User: The target is the DUF3558 domain-containing protein from Amycolatopsis.

Target sequence: MAGAPASSSSLPTTTSSSAPPPAPFVPAVSPAHLSAACPFLSPAEFAKTFDDTDVDASSERPQTHQDQFTAYNCEYRLADPPGTHLGTLTVGGVPSLLSPQKALQLFSESCADDVQSLYEAAMYCDTKDGGTDIVVAKFSHGETRLATISLVNPPDGTMRAEYTAVMKTLEGRL

Starting minibinder: QMTLKELFEAFLRLFRDYLRDRSLAKGETDKKMKKYANGEGEEAEEKKEEIKEEFAEEMAELDRELEEQIYEPLEEYRRGQ

The two are predicted to dock like this:
Amino acid sequence: MAGAPASSSSLPTTTSSSAPPPAPFVPAVSPAHLSAACPFLSPAEFAKTFDDTDVDASSERPQTHQDQFTAYNCEYRLADPPGTHLGTLTVGGVPSLLSPQKALQLFSESCADDVQSLYEAAMYCDTKDGGTDIVVAKFSHGETRLATISLVNPPDGTMRAEYTAVMKTLEGRL
Amino acid sequence: QMTLKELFEAFLRLFRDYLRDRSLAKGETDKKMKKYANGEGEEAEEKKEEIKEEFAEEMAELDRELEEQIYEPLEEYRRGQ
């Protein structure tokens, strides 16, 4: 009992001994090593940002390239009816010789217009294909970390306050 | 002569473009699936499965293309050009 993380799950661990009960989302908080994307943004936080729709999130297989960096992906989909793709959060790190500002600059090259950055560590823009990219970059644990959200069908209307809130959430967690 | 910084700039551009292409493929697949959202028995389910197979093939092709594209700047860096 003493060494178990069961105190974070006050109800009996559940549905299986390896699957706890519906535990609260436990966010990533500047982890020493990246290992997944979904802990950086809960389905509820995603849904709040883009409209209070029920959202499911699932991890996709990580992608490791040339043993140099790994990208982690979290796909967000409607829960009901299930299956509609809403967006993908991608999290990864690159060597610190690429600054966060340079990383944002590289992503901004695909923007359809000149409106880029909301503040030093984050930007969003409409892309030339009609989607929206949201990008956050931060120096953390000796590397430049990136979190990107790619939306193919962004919500109607201006989402500036919501996009700003999600950017600050991701920045705090990278 | 490509520097290490320039190598990772090239990687990041390729990865950015790959992420965009992935996102577009997911959006296009969703549009195709919506045509059959009202389901009309076995034929509708066969079309949905065909769409899922086409998506899986497209995603595998994007993954292969990225891996091929990454090799070129890596080889240039290694050659000291």

All structures and binding outcomes here are predictions, untested by experiment.

Do the binder mutations E9H and L12V weaken the interaction?

Model: Yes, the predicted interaction is far weaker. On the binder's first helix, E9 rests against target L98 and L106, and L12 against target V94, L106 and L146. The variant has no reliable placement. Valine may be too short for this hydrophobic patch, though either mutation could be responsible. The starting design remains the template, the best so far.

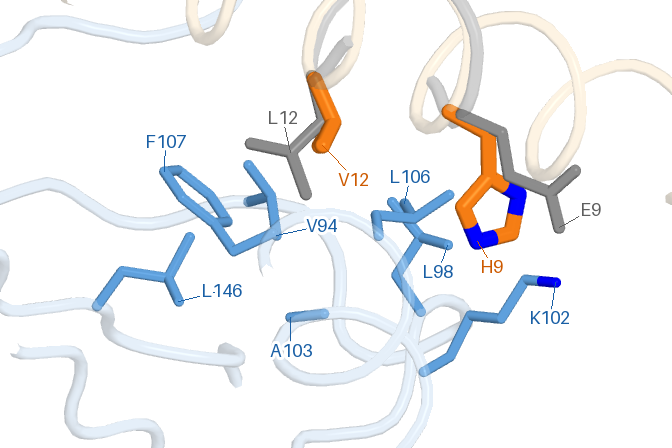
L12V and E9H near target V94, L98 and L106, with old side chains gray, new ones orange and target residues blue. Here and below, any dashes link polar atoms that lie close in one sampled model; only those that persist from model to model count as bonds in the text.

User: Is the R13S, L19Y design worse at binding than the template?

Model: Yes, it is predicted to be much worse. Binder R13 forms a salt bridge with target E109, and binder L19 touches target T90. Serine lacks the charge and tyrosine may crowd the site, but no trustworthy pose emerges to show this.

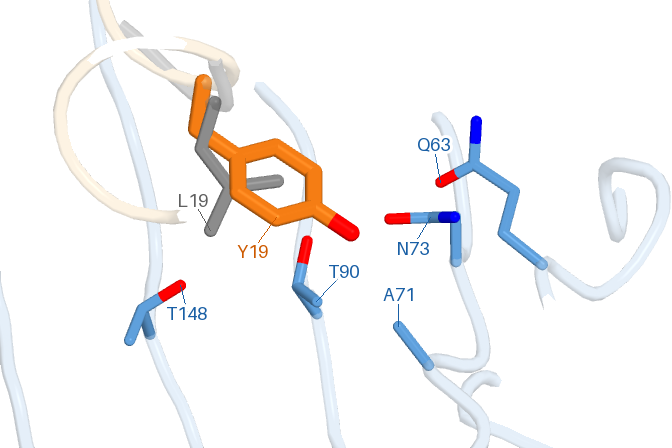
L19Y beside target A71, N73 and T90.

User: Is binding preserved, improved or reduced following F8W and F15H?

Model: Greatly reduced, in the prediction, and the binder sits differently. Its position 8 leaves target Q68 and P95 for a patch including A71 and T90, formerly covered by binder F15. H15 meets target F69, V94 and P95. Polar histidine may be a poor anchor for the original arrangement.

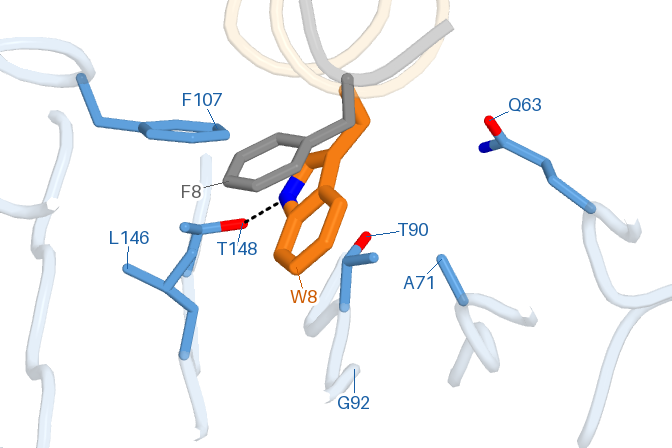
F8W among target A71, T90, F107 and T148.

User: Could R16V with L19F give the binder a tighter hold?

Model: No, the modelled hold is far looser, with no dependable pose. Binder R16 pairs with target E109, hydrogen-bonds to the target's L106 backbone and lies against its F107 and S110. Valine's side chain can make neither polar interaction, and phenylalanine adds bulk near target T90.

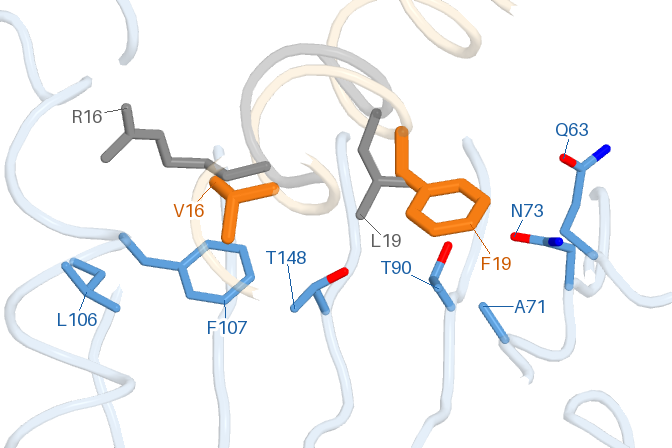
L19F and R16V with target T90, L106 and F107.

User: I'm deciding whether to order the R16Q, R22H design. Does it bind better or worse than the template?

Model: Worse; predicted binding drops sharply. Binder R16 and R22 form salt bridges with target E109 and E60, respectively. Glutamine and mostly neutral histidine would give up both, perhaps explaining why the binder cannot be placed with confidence.

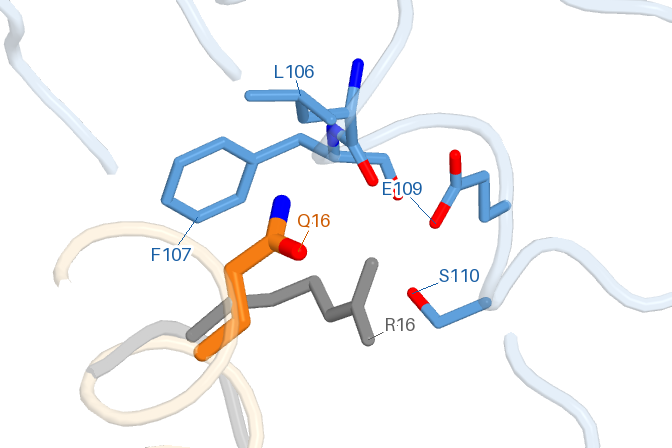
R16Q near target L106, F107, E109 and S110.

User: Do E9V and L19I weaken the interaction?

Model: Yes, severely in the model. Binder E9 lies against target L98 and L106, and binder L19 against target T90; the new contacts are uncertain. Both replacements branch close to the backbone, which may suit the helix and its packing less well.

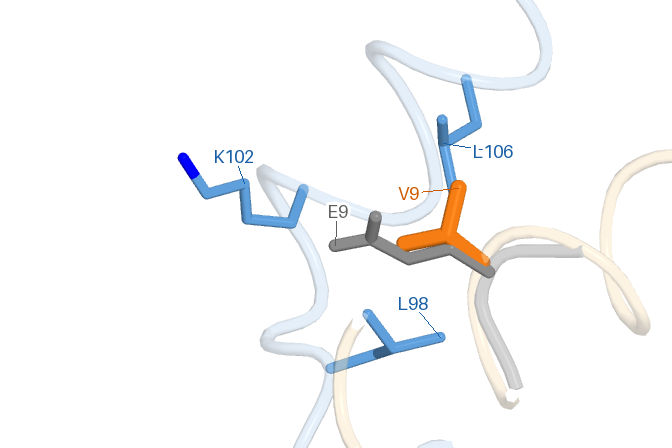
E9V beside target L98, K102 and L106.

User: Is the R13L, R22Q design a worse binder than the template?

Model: Yes, far worse by prediction. L13 still touches target L106 but loses the bridge to target E109, while Q22 loses target E60 and finds no lasting partner. Hydrophobic contact alone seems unable to replace these charge pairs.

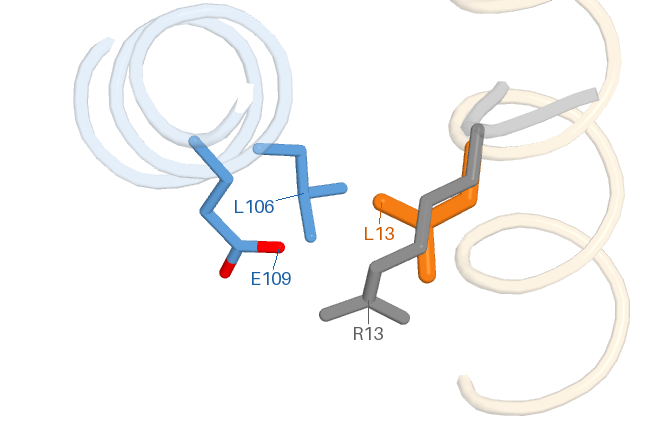
R13L with target L106 and E109.

User: Is binding preserved, improved or reduced after L12V and R16K?

Model: Predicted binding is heavily reduced, and the pose is unresolved. Valine has less reach toward L12's hydrophobic target partners. Lysine keeps R16's charge but lacks its branched hydrogen-bonding head, so it may struggle to engage target E109 and the L106 backbone together.

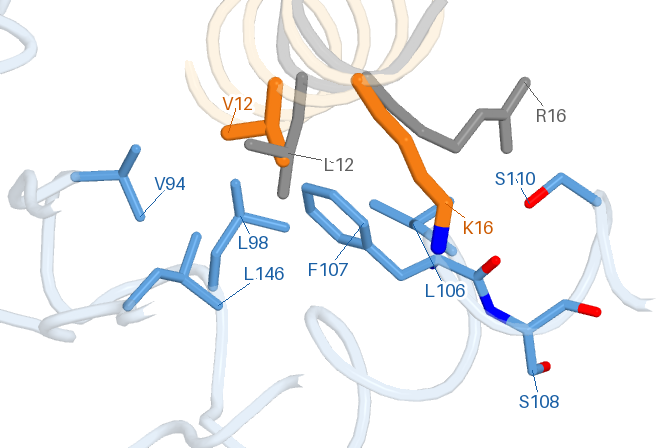
L12V and R16K near target V94, L106, F107 and L146.

User: Could R16Y and Y71S tighten the hold?

Model: No, a much looser hold is expected, with no convincing placement. Y71, on the binder's second helix, only grazes target Q66. Losing R16's salt bridge and backbone hydrogen bond is the likelier cause, although this design cannot separate the mutations.

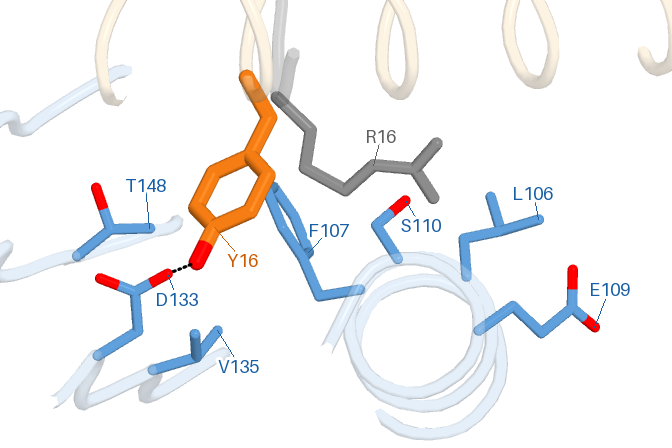
R16Y among target L106, F107, E109 and S110.

User: I'm considering ordering F11H with K26R. Does it bind better or worse?

Model: Neither, it is predicted to be about the same. H11 replaces F11's packing against target Q68 with a hydrogen bond. R26 keeps K26's links to target E60, H85 and T88 and also reaches E75, suggesting that either long, positive side chain fits. Elsewhere, gains include a bridge from binder E9 to target K102, while binder E67 loses its hydrogen bond to target H65. The template stays unchanged.

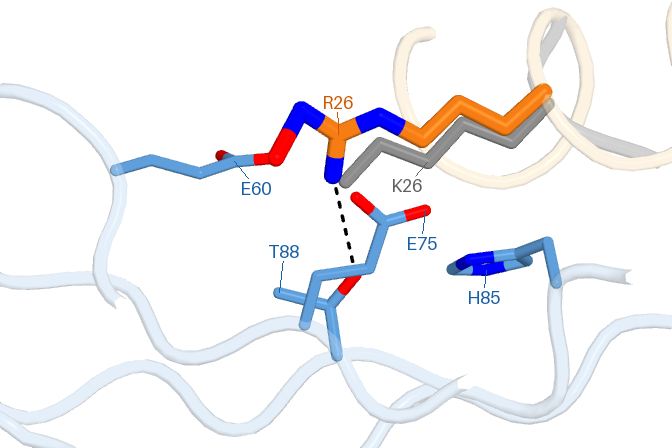
K26R with target E60, E75, H85 and T88.

User: Do E9L and D30V weaken the interaction?

Model: Yes, the computed interaction weakens greatly, leaving no credible pose. Binder E9 contacts target L98 and L106, and binder D30 touches target T84. Leucine looks compatible with those target leucines, so the contacts offer no clear explanation.

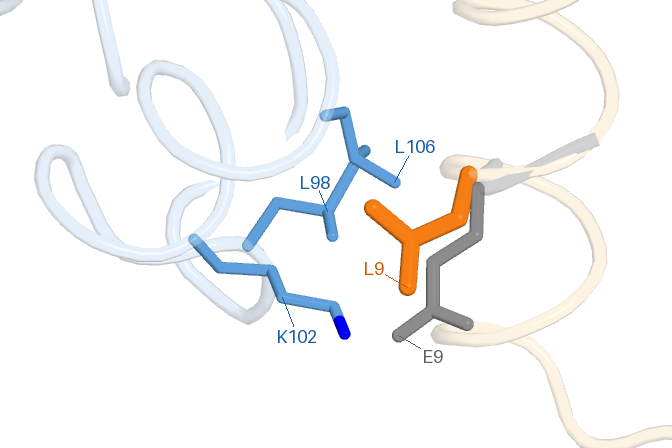
E9L near target L98, K102 and L106.

User: Is the Y18T, D30S design worse at binding than the template?

Model: No, it is predicted to be far better. T18 gives up Y18's packing and hydrogen bond with target Q63. S30 keeps D30's contact with target T84 and adds packing and a backbone hydrogen bond at target H85. Binder L19 also gains target F107, and binder R20 bridges to target D129. Smaller side chains may let the helix settle closer, though neither mutation can take sole credit. Both enter the template.

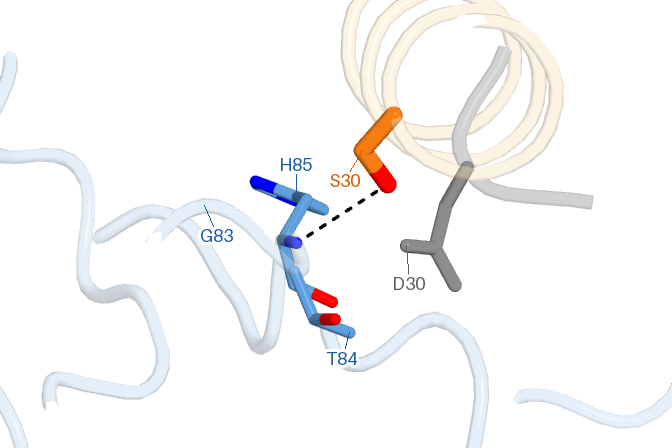
D30S beside target G83, T84 and H85.

User: Is binding preserved, improved or reduced following E9M and G27A?

Model: Strongly reduced in the model, with the binder's position uncertain. In this template, E9 touches target L98, K102 and L106, while G27 just brushes target H85. Methionine removes a negative charge near that lysine, and alanine may crowd the target loop.

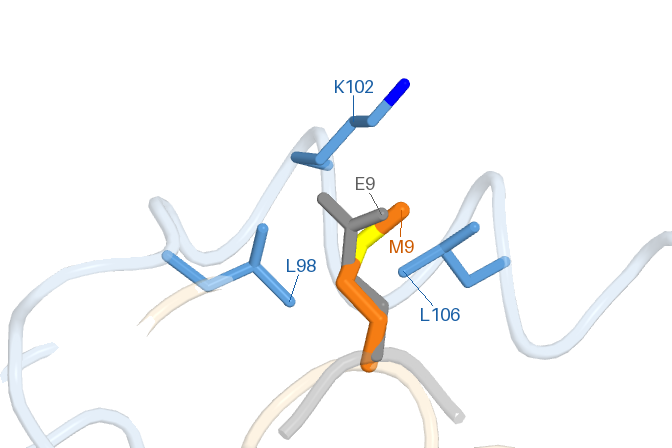
E9M with target L98, K102 and L106.

User: Could R16E and L19M give a tighter hold?

Model: No, the predicted hold is far looser, and no pose is reliable. Glutamate would probably repel R16's partner, target E109. Methionine might also disturb L19's fit against target T90 and F107.

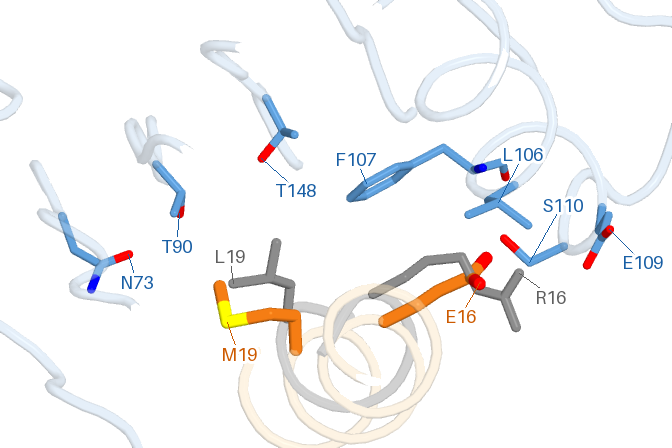
R16E and L19M near target T90, F107 and E109.

User: Before I order R16K with L24F, does it bind better or worse than the template?

Model: Worse; expected binding drops. K16 still lies against target L106 and F107 and hydrogen-bonds to S110, but loses R16's salt bridge and backbone bond. F24 loses L24's contact with target D129, and the bridge from binder R22 to target E60 disappears. Positive charge alone may be insufficient at position 16.

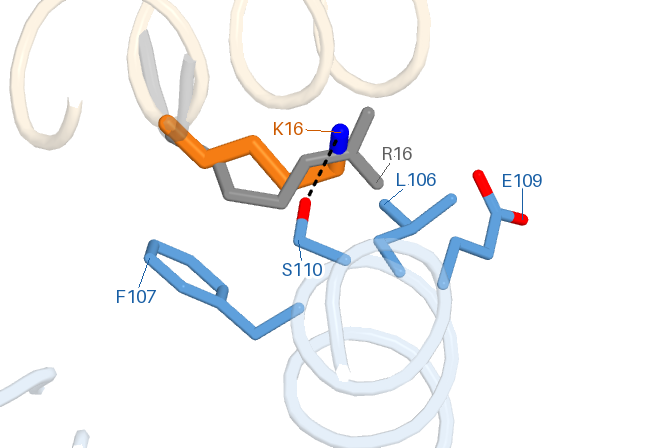
R16K with target L106, F107, E109 and S110.

User: Do F8W and Y71K weaken the interaction?

Model: No, the predicted interaction tightens. Where F8 touches target P95 and L98, W8 also covers target Q68, F69, V94 and L97. K71 has no persistent contact, whereas Y71 skims target Q66. Binder S23 gains a hydrogen bond to target S150, and binder L74 leaves target Q66.

The larger ring plausibly fills its site better, though Y71K may contribute. The earlier F8W result may therefore reflect F15H or the different template. Both mutations are carried forward.

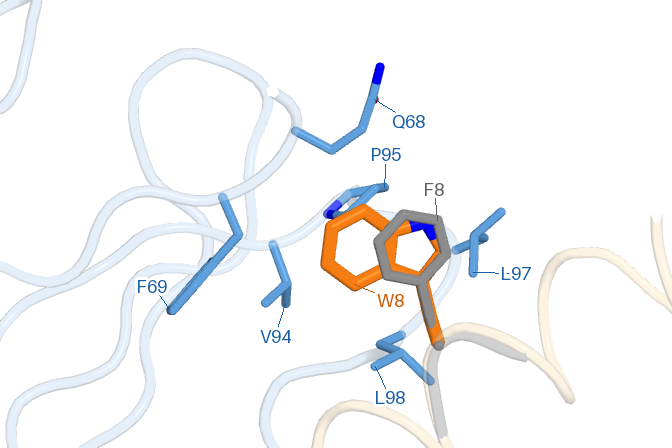
F8W among target Q68, F69, V94, P95, L97 and L98.

User: Is the K26P, D63V design worse at binding than this template?

Model: Yes, it is computed to be much worse, without a settled pose. Proline cannot supply K26's salt bridge to target E60 or hydrogen bond to target T88, and may distort the helix. Binder D63 hardly reaches target Q63, making it the less likely cause.

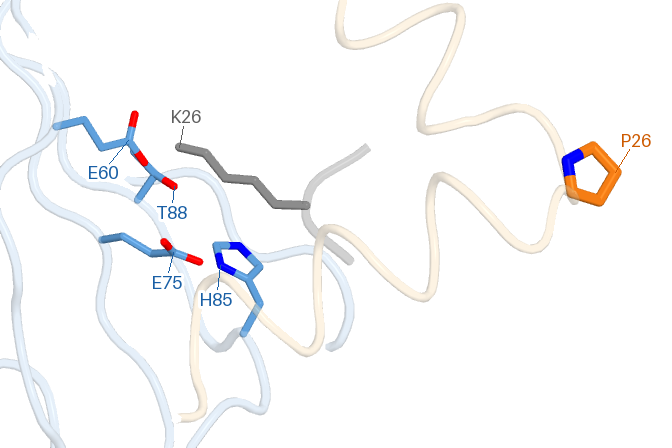
K26P near target E60, E75, H85 and T88.

User: Is binding preserved, improved or reduced with R13M and K26N?

Model: Predicted binding is greatly reduced, and the binder adopts another pose. M13 touches target H65 instead of L106 and E109, while N26 keeps none of K26's contacts. Losing the bridges to target E109 and E60 may unseat the helix.

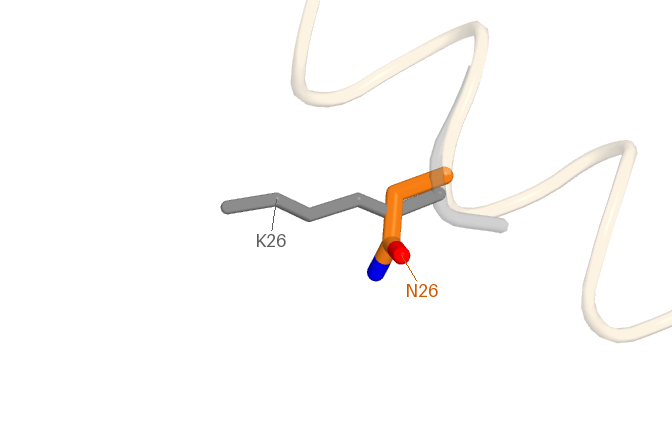
K26N, with no target residue close enough to be drawn.

User: Which design is best overall?

Model: The one carrying F8W, Y18T, D30S and Y71K, predicted to bind far better than the start, with a confidently modelled interface.

Its sequence is: QMTLKELWEAFLRLFRDTLRDRSLAKGETSKKMKKYANGEGEEAEEKKEEIKEEFAEEMAELDRELEEQIKEPLEEYRRGQ

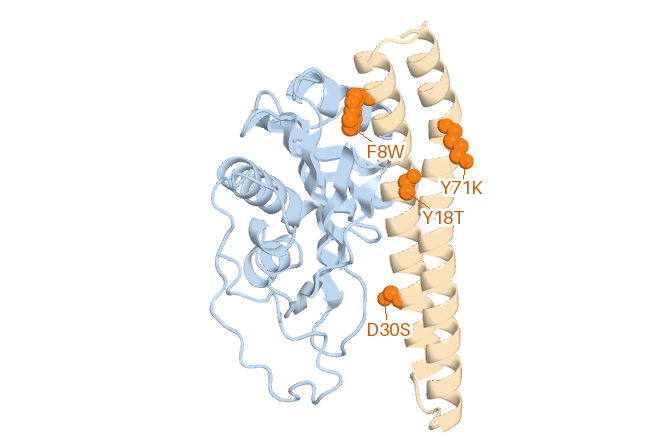
The whole complex, with the target pale blue, the binder pale orange and the mutated side chains as orange spheres.

User: What does this target want from a binder?

Model: The predictions favor an interface carried mainly by the binder's first helix. Aromatic W8 and F15, with leucines at 12 and 19, cover the target's hydrophobic surface. Long, positive side chains meet its acids: binder R13 and R16 at target E109, R20 at target D129 and D133, and R22 and K26 at target E60. Arginine also appears tolerated at 26. Small, polar residues at 18 and 30 are favored together, with S30 bonding to a target loop's backbone.

The predictions argue against replacing R16, removing positive charge at 13, 22 or 26, shortening L12, or changing E9, F15 or L19. Because every mutation comes paired with another, these preferences for individual positions remain inferences.